# Shaping a nanobody against pullulanase C protein

Pullulanase C protein, from Gammaproteobacteria, is a component of the type II secretion system that exports the enzyme pullulanase. The chain used here may be a single domain of it. Its binding site spans helices, strands and a loop, mixing hydrophobic side chains with polar ones.

Target sequence: MKRLREQPQNILTYLSISPVLSGDKLLGYRLNPGKDASLFRQSGLQANDLAIALNGIDLRDQEQAQQALQNLADMTEITLTVEREGQRHDIAFALGDE

Starting nanobody (VHH): AVQLQASGGGFVQPGGSLRLSCAASGFIFNLYSMGWFRQAPGKEREFVSYINPLGDTTYYEDSVKGRFTISRDNSKNTVYLQMNSLRAEDTATYYCAADLTYSVEKFRAKADYWGQGTQVTVSS

Predicted structure:
């Protein structure tokens, strides 16, 4: 999916992404299906999964998260670590081939 | 490329109102805190307002509290500043800004993304 790599905001067609905060502290990003639910149906994601890492990078550290999000356009695949009912799951996605 | 395009500035009489808009692209807008800064000629840039990604936490500089309202529409990748009861001292270039931080203190100190600004002039 070359368009997601060039315009990372296009992921919002497939995912609803919301930060979960305690005060000003980020606990993770809540994931739900976007307008196009195909990514959820084709992946191991479940509604209300809490994303806490991207390719092993802790998303709760805002400086590291900024760097990870800036590099997203150069990635052909990603692994999200989510918390679900107190347990962690690693879910891999292909973003597109060149 | 990241773009923050501010608009809605203009010339207005004291007591008037303006609504600024800032359209964003090139990043996942709803993950970012947004805010407004302003800079008058010969003065340092100053913080005006902040809104978190959910839109449920806002902060305002004391001089604008009760007169300005920040809001965002994540479906349109746009942040707004409604400015009411404008005064001559509100005359400035207004810049929208974005950062991944969720601390207003850190946002005030530095934001990663900046727009080119829109001019607001309040004069009789």
């Amino acid at each position: 999916m070359k368009r997601l790599r060039e315009q990372p905001q296009n992921i919002l067609t497939y995912l609803s992404i919301s930060p979960v905060l305690s005060g000003d502290k980020l606990l993770g990003y809540r994931l739900n299906p976007g307008k196009d639910a195909s990514l959820f149906r084709q992946s191991g994601l479940q509604a209300n999964d809490l994303a806490i890492a991207l390719n092993g990078i802790d998303l709760r550290d805002q400086e590291q998260a900024q760097q990870a999000l800036q590099n997203l356009a150069d990635m052909t695949e990603i692994t999200l670590t989510v918390e679900r009912e107190g347990q962690r799951h690693d879910i891999a996605f292909a973003l597109g081939d060149e | 490329a990241v773009q923050l395009q501010a608009s809605g500035g203009g010339f207005v009489q004291p007591g008037g109102s303006l609504r600024l808009s800032c359209a964003a692209s090139g990043f996942i807008f709803n993950l970012y805190s947004m805010g407004w800064f302003r800079q008058a000629p010969g003065k340092e840039r100053e913080f005006v307002s902040y809104i978190n990604p959910l839109g449920d936490t806002t902060y305002y500089e004391d001089s604008v509290k009760g007169r300005f309202t920040i809001s965002r529409d994540n479906s349109k990748n746009t942040v707004y500043l409604q400015m009411n009861s404008l005064r001559a001292e509100d005359t400035a270039t207004y810049y929208c800004a974005a950062d991944l931080t969720y601390s207003v203190e850190k946002f005030r100190a530095k934001a990663d993304y900046w727009g080119q600004g829109t001019q607001v002039t309040v004069s009789s």

Residues are numbered sequentially along each chain, without an antibody numbering scheme. All structures here are computed, so every effect on binding is a prediction rather than a measurement.

At the start, the binder's CDR1 loop lies across target Pro8, Ile11, Leu12, Ile17 and Tyr29 and reaches Gln66. CDR2 rests on target Pro19. CDR3 extends from the helix bearing target Gln62, Ala65, Gln66 and Leu69 to the strands around Leu21 and Leu26. Each design is made from, and compared with, the best one so far, called the template.

## CDR1 at target Leu12 and Ile17

N30M, in CDR1, is predicted to destabilize the complex. Binder Asn30 leans on target Leu12 and hydrogen-bonds to the backbone of Ile17. Methionine touches both residues but cannot donate that bond. Binder Tyr32 also loses its hold on target Gln66, while the CDR3 backbone gains hydrogen bonds to Gln62 and Gln66. With so much shifting, no single cause stands out.

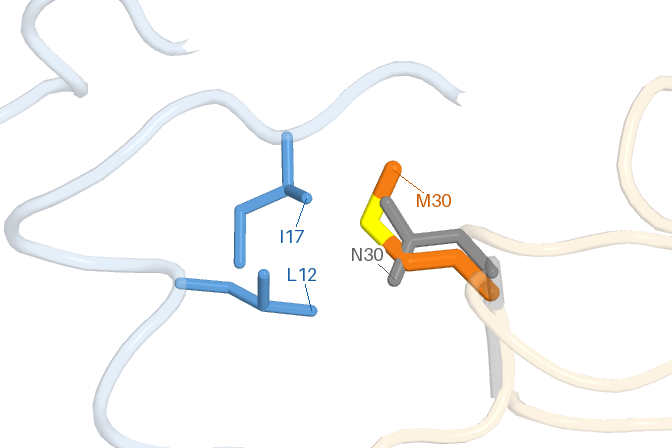
N30M beside target Leu12 and Ile17, with the old side chain in gray, the new one in orange and target residues in blue. Dashes in these pictures mark polar contacts in a single prediction; the description keeps to bonds found in a majority of the models.

N30Q ranks about level with the template, which stays unchanged. The longer amide keeps the contact with target Leu12 but misses the Ile17 backbone. Binder Tyr32 again leaves target Gln66, and binder Tyr102 gains contact with target Gln62. Glutamine shares methionine's losses without its penalty, so those losses alone probably do not explain the N30M result.

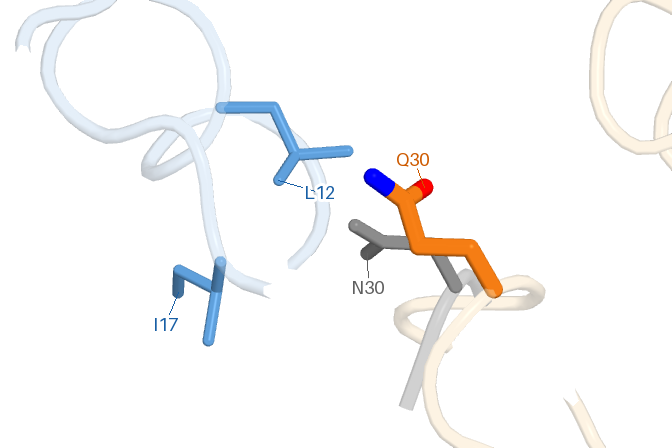
N30Q with target Leu12 and Ile17.

L31I, next along CDR1, is a better predicted binder and becomes the template. Both isomers sit against target Ile17 and Tyr29, so the contacts do not explain the gain. Isoleucine branches closer to the backbone, which may fit this hydrophobic patch more snugly or steady the loop.

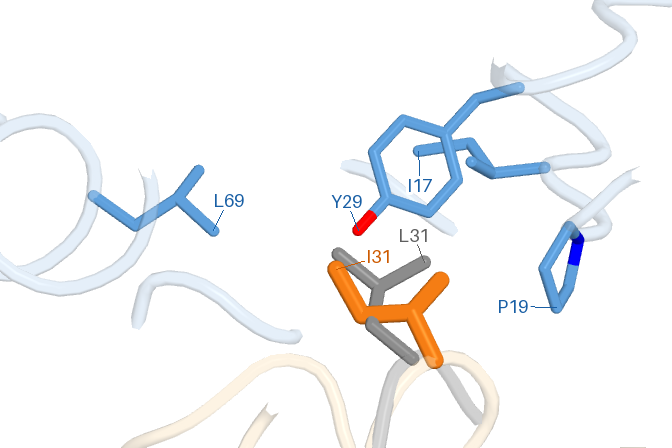
L31I among target Ile17, Pro19, Tyr29 and Leu69.

## The target's glutamines and Leu12

T101S, in CDR3, leaves predicted binding essentially unchanged and is not kept. Binder Thr101 hydrogen-bonds to target Gln62, whereas serine, despite retaining a hydroxyl, only grazes it. Binder Tyr113 meanwhile settles against target Gln66. The bond may be worth little, or the new contact may offset it.

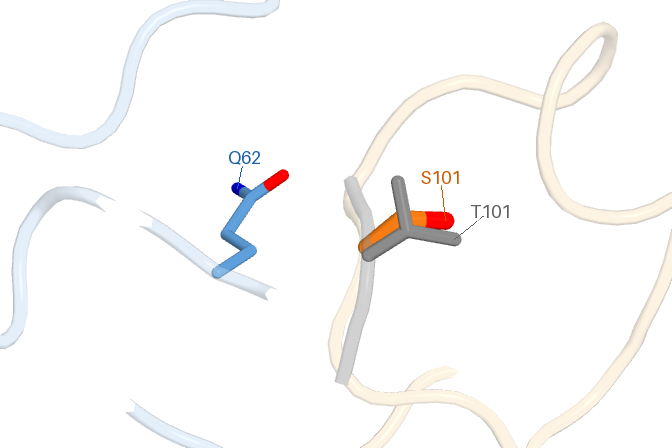
T101S next to target Gln62.

The CDR1 pair G26N/Y32E is strongly disfavored by the calculation. The backbone of binder Gly26 hydrogen-bonds to target Gln9, while Asn26 merely brushes Pro8 and Gln9. Binder Tyr32 hydrogen-bonds to target Gln66, while the shorter, charged Glu32 finds no lasting partner. Losing glycine's flexibility or tyrosine's reach could each be costly, and this design cannot separate them.

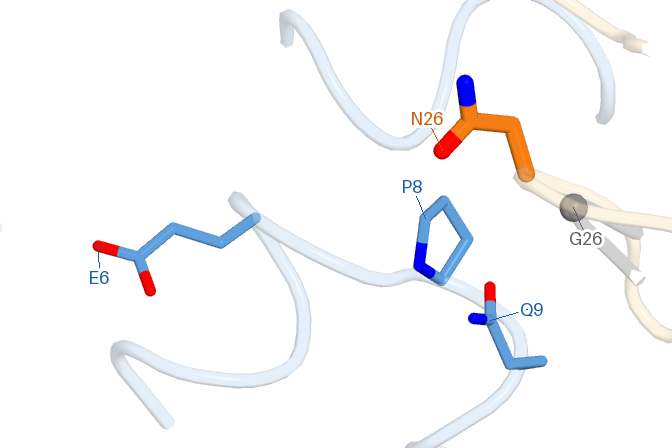
G26N near target Glu6, Pro8 and Gln9.

N30P is predicted to boost binding and joins L31I in the template. Proline stays against target Leu12 and gives up the hydrogen bond to the Ile17 backbone, further evidence that this bond is dispensable. Its compact ring restricts the binder's backbone and may hold CDR1 in a suitable shape, which flexible methionine and glutamine would not do.

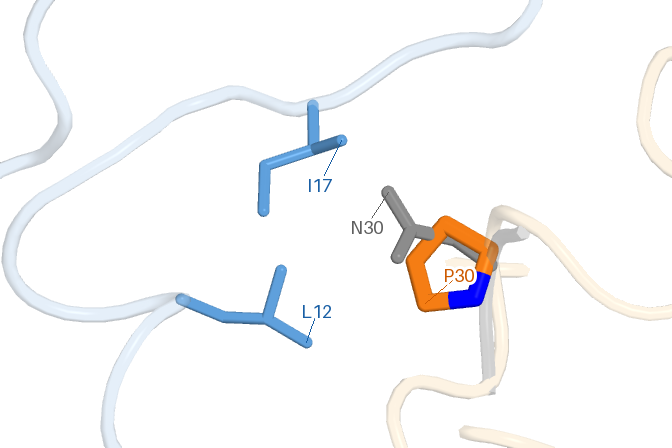
N30P alongside target Leu12 and Ile17.

## CDR3 between helix and strands

L100N/Y102N ranks far lower than the template. Before the mutations, binder Leu100 lies against target Ala65, Gln66 and Leu69. Binder Tyr102 contacts target Leu21, Leu26 and Gln62 and hydrogen-bonds to Tyr29. Afterward, the nanobody cannot be placed reliably on the target. Small polar amides are probably poor cover for these largely hydrophobic surfaces, although the share of each mutation is unknown.

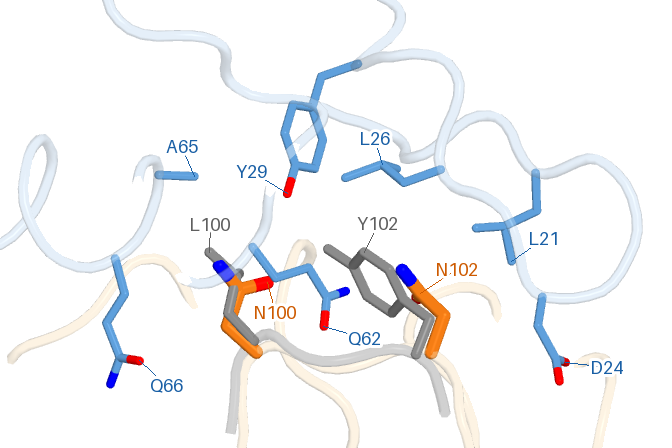
L100N/Y102N with target residues including Leu21, Leu26, Tyr29, Ala65 and Gln66.

T101H/Y102R is a much poorer predicted binder. It replaces the threonine bonded to target Gln62 and the tyrosine that spans target Leu21, Leu26 and Tyr29. The resulting arrangement is too uncertain for new contacts to be read. Both designs that remove Tyr102 fare badly, suggesting that its aromatic ring matters, but neither changes it alone.

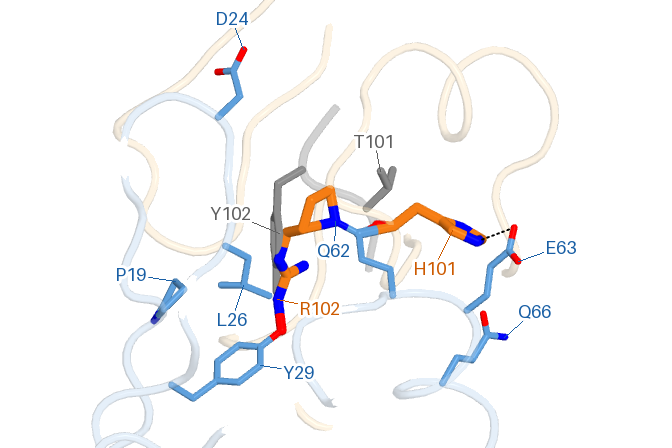
T101H/Y102R with target residues including Asp24, Leu26, Tyr29 and Gln62.

T101S, now made on the template carrying Pro30, again makes no appreciable difference to the ranking, and threonine stays. The hydrogen bond to target Gln62 fades to a light touch. Binder Leu54 also leaves target Pro19, and binder Asp112 loses a hydrogen bond to target Gln66. These interactions appear to be cheap to lose.

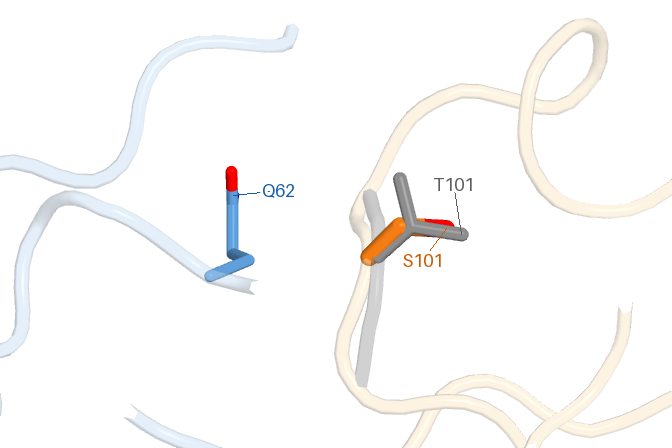
T101S and nearby target Gln62.

## CDR1 along the target helices

P30F/Y32N is predicted to destabilize the complex severely. In the template, binder Pro30 meets target Leu12 and binder Tyr32 bonds to target Gln66, but the variant has no dependable binding geometry. Phenylalanine adds bulk and removes proline's constraint, while asparagine may be too short to stand in for tyrosine. Either or both could be responsible.

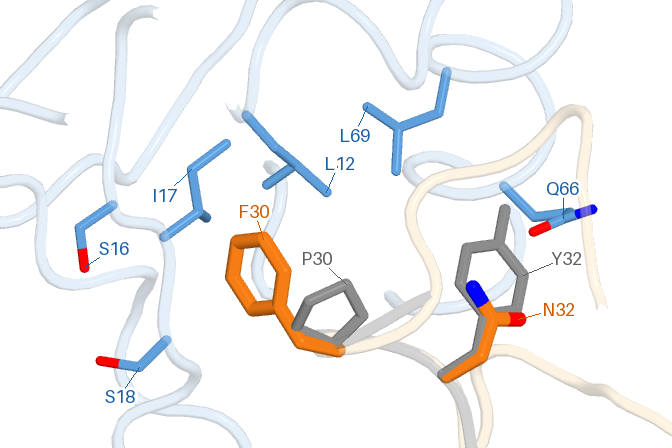
P30F/Y32N laid onto the earlier design's pose, with target residues including Leu12, Ile17 and Gln66.

G26I ranks lower. In this template binder Gly26 only skims target Pro8 and Gln9, and Ile26 restores a backbone hydrogen bond to Gln9. Binder Phe27 also gains contact with target Pro8, Ile11 and Leu69. However, binder Ile28 leaves target Leu12, and the binder's Leu54 contact and Asp112 bond disappear. A side chain at position 26 may push CDR1 into a less favorable shape, even one that makes new contacts.

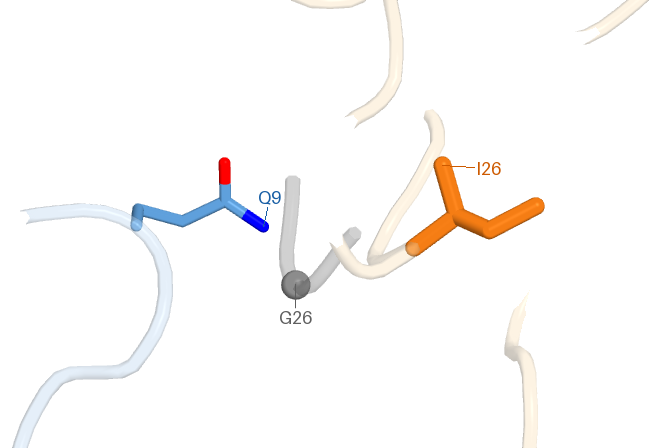
G26I beside target Gln9.

## Around target Asp24 and Leu21

E105R, in CDR3, is neither favored nor disfavored by the calculation and is not carried forward. Binder Glu105 sits near target Asp24, another negative charge. Arginine removes that pairing but forms no persistent contact of its own. Water may screen the original repulsion enough that reversing the charge achieves little.

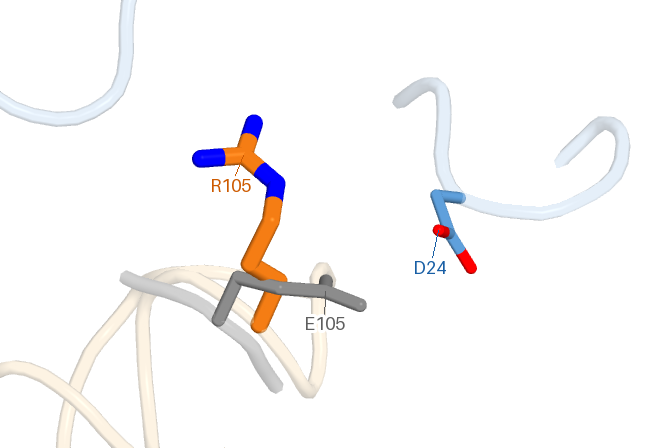
E105R near target Asp24.

N52I, in CDR2, is predicted to diminish binding. Binder Asn52 makes only glancing contact with target Leu21, and isoleucine fails to settle on the target despite being hydrophobic. The binder's Leu54 contact and Asp112 bond are lost, but T101S loses them without penalty. The contacts therefore leave the result unexplained; asparagine may help shape its own loop.

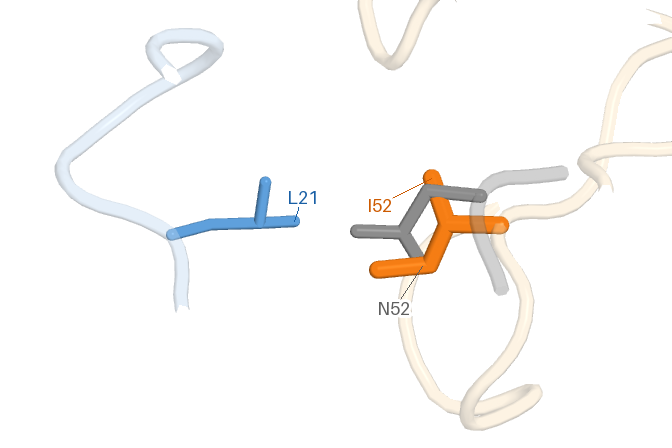
N52I with target Leu21.

## The helical surfaces at target Gln66 and Gln9

L100Y, in CDR3, is a poorer predicted binder. Leucine rests on target Ala65, Gln66 and Leu69, whereas the larger tyrosine lies against Gln62 and Gln66 and hydrogen-bonds to target Tyr29. Binder Tyr102 loses its own bond to Tyr29, and binder Leu54 leaves target Pro19. The new bond seems only to replace an existing one, at the cost of leucine's fit on the helix.

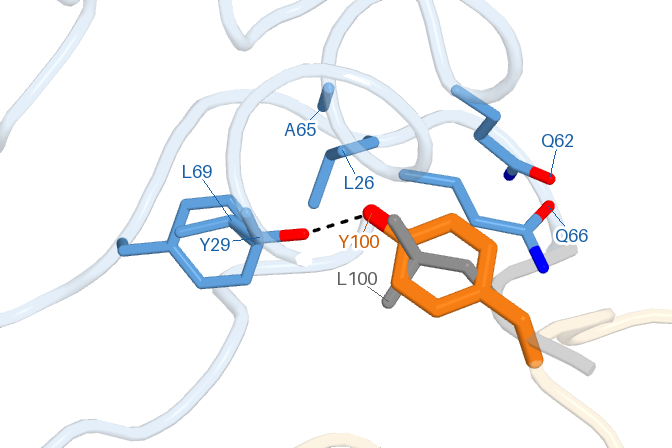
L100Y among target Leu26, Tyr29, Gln62, Ala65, Gln66 and Leu69.

G26L, in CDR1, is predicted to diminish binding sharply. Leucine does not maintain even glycine's faint contact with target Pro8 and Gln9. Binder Phe27 picks up target Pro8 and Leu72, binder Ile28 moves from target Leu12 to Ile17, and binder Leu54 leaves target Pro19. Every design replacing Gly26 ranks lower, consistent with a loop that needs glycine's small size or backbone freedom.

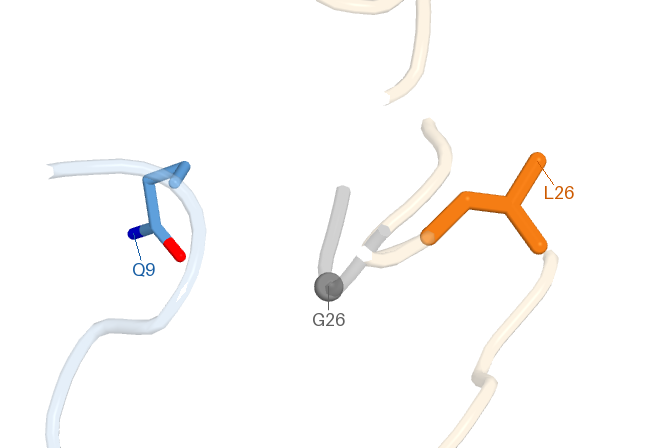
G26L next to target Gln9.

## The flanks of CDR3

D99S/A111V is predicted to stabilize the complex and becomes the template. Neither binder position has a sustained contact with the target, before or after. Elsewhere, binder Tyr102 gains contact with target Pro19 and binder Ser103 with target Asp24, while the binder's Leu54 contact and Asp112 hydrogen bond are lost. Removing a charge and enlarging a small hydrophobic residue may reposition CDR3 toward the strands. The gain can be credited only to the pair.

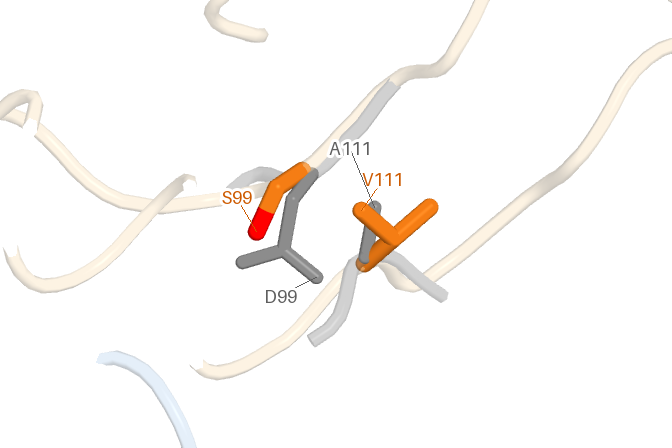
D99S/A111V, with no target residue close enough to be drawn.

## The whole interface

The best design overall carries N30P/L31I/D99S/A111V. It ranks far higher than the starting nanobody, and its interface is predicted with confidence.

Final sequence: AVQLQASGGGFVQPGGSLRLSCAASGFIFPIYSMGWFRQAPGKEREFVSYINPLGDTTYYEDSVKGRFTISRDNSKNTVYLQMNSLRAEDTATYYCAASLTYSVEKFRAKVDYWGQGTQVTVSS

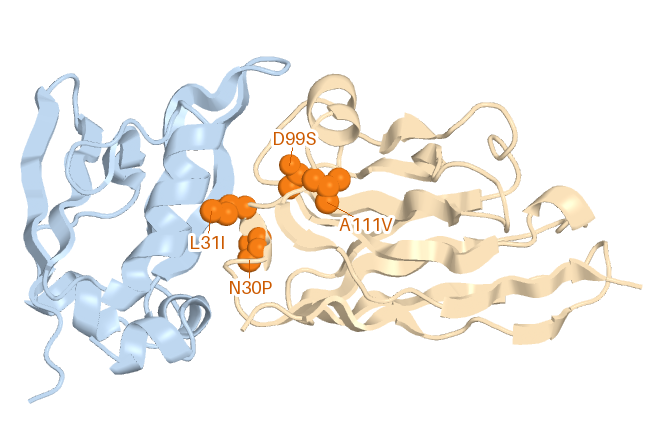
The final complex, with the target in pale blue, the binder in pale orange and side chains that differ from the start as orange spheres.

In CDR1, the predictions favor compact hydrophobic side chains: binder Pro30 on target Leu12, and binder Ile31 on target Ile17 and Tyr29. Binder Ile28 covers target Ile11, though no design tests it. They also favor keeping Gly26, whose backbone bonds to target Gln9, and Tyr32, which joins binder Asp112 and Tyr113 around target Gln66.

In CDR3, they favor aliphatic Leu100 against target Ala65 and Gln66, and aromatic Tyr102 across target Pro19, Leu21 and Leu26, with a hydrogen bond to Tyr29. The case for binder Tyr32 and Tyr102 rests on their contacts and on paired mutations. Ser99 and Val111 together appear to help indirectly, while position 101 accepts threonine or serine and position 105 glutamate or arginine.

The predictions argue against bulky residues at binder position 26, methionine at 30, isoleucine at 52 and tyrosine at 100, and they suggest avoiding amide or charged replacements for Tyr32, Leu100 and Tyr102. On this target, they favor a good fit to the hydrophobic patches over the pursuit of extra hydrogen bonds.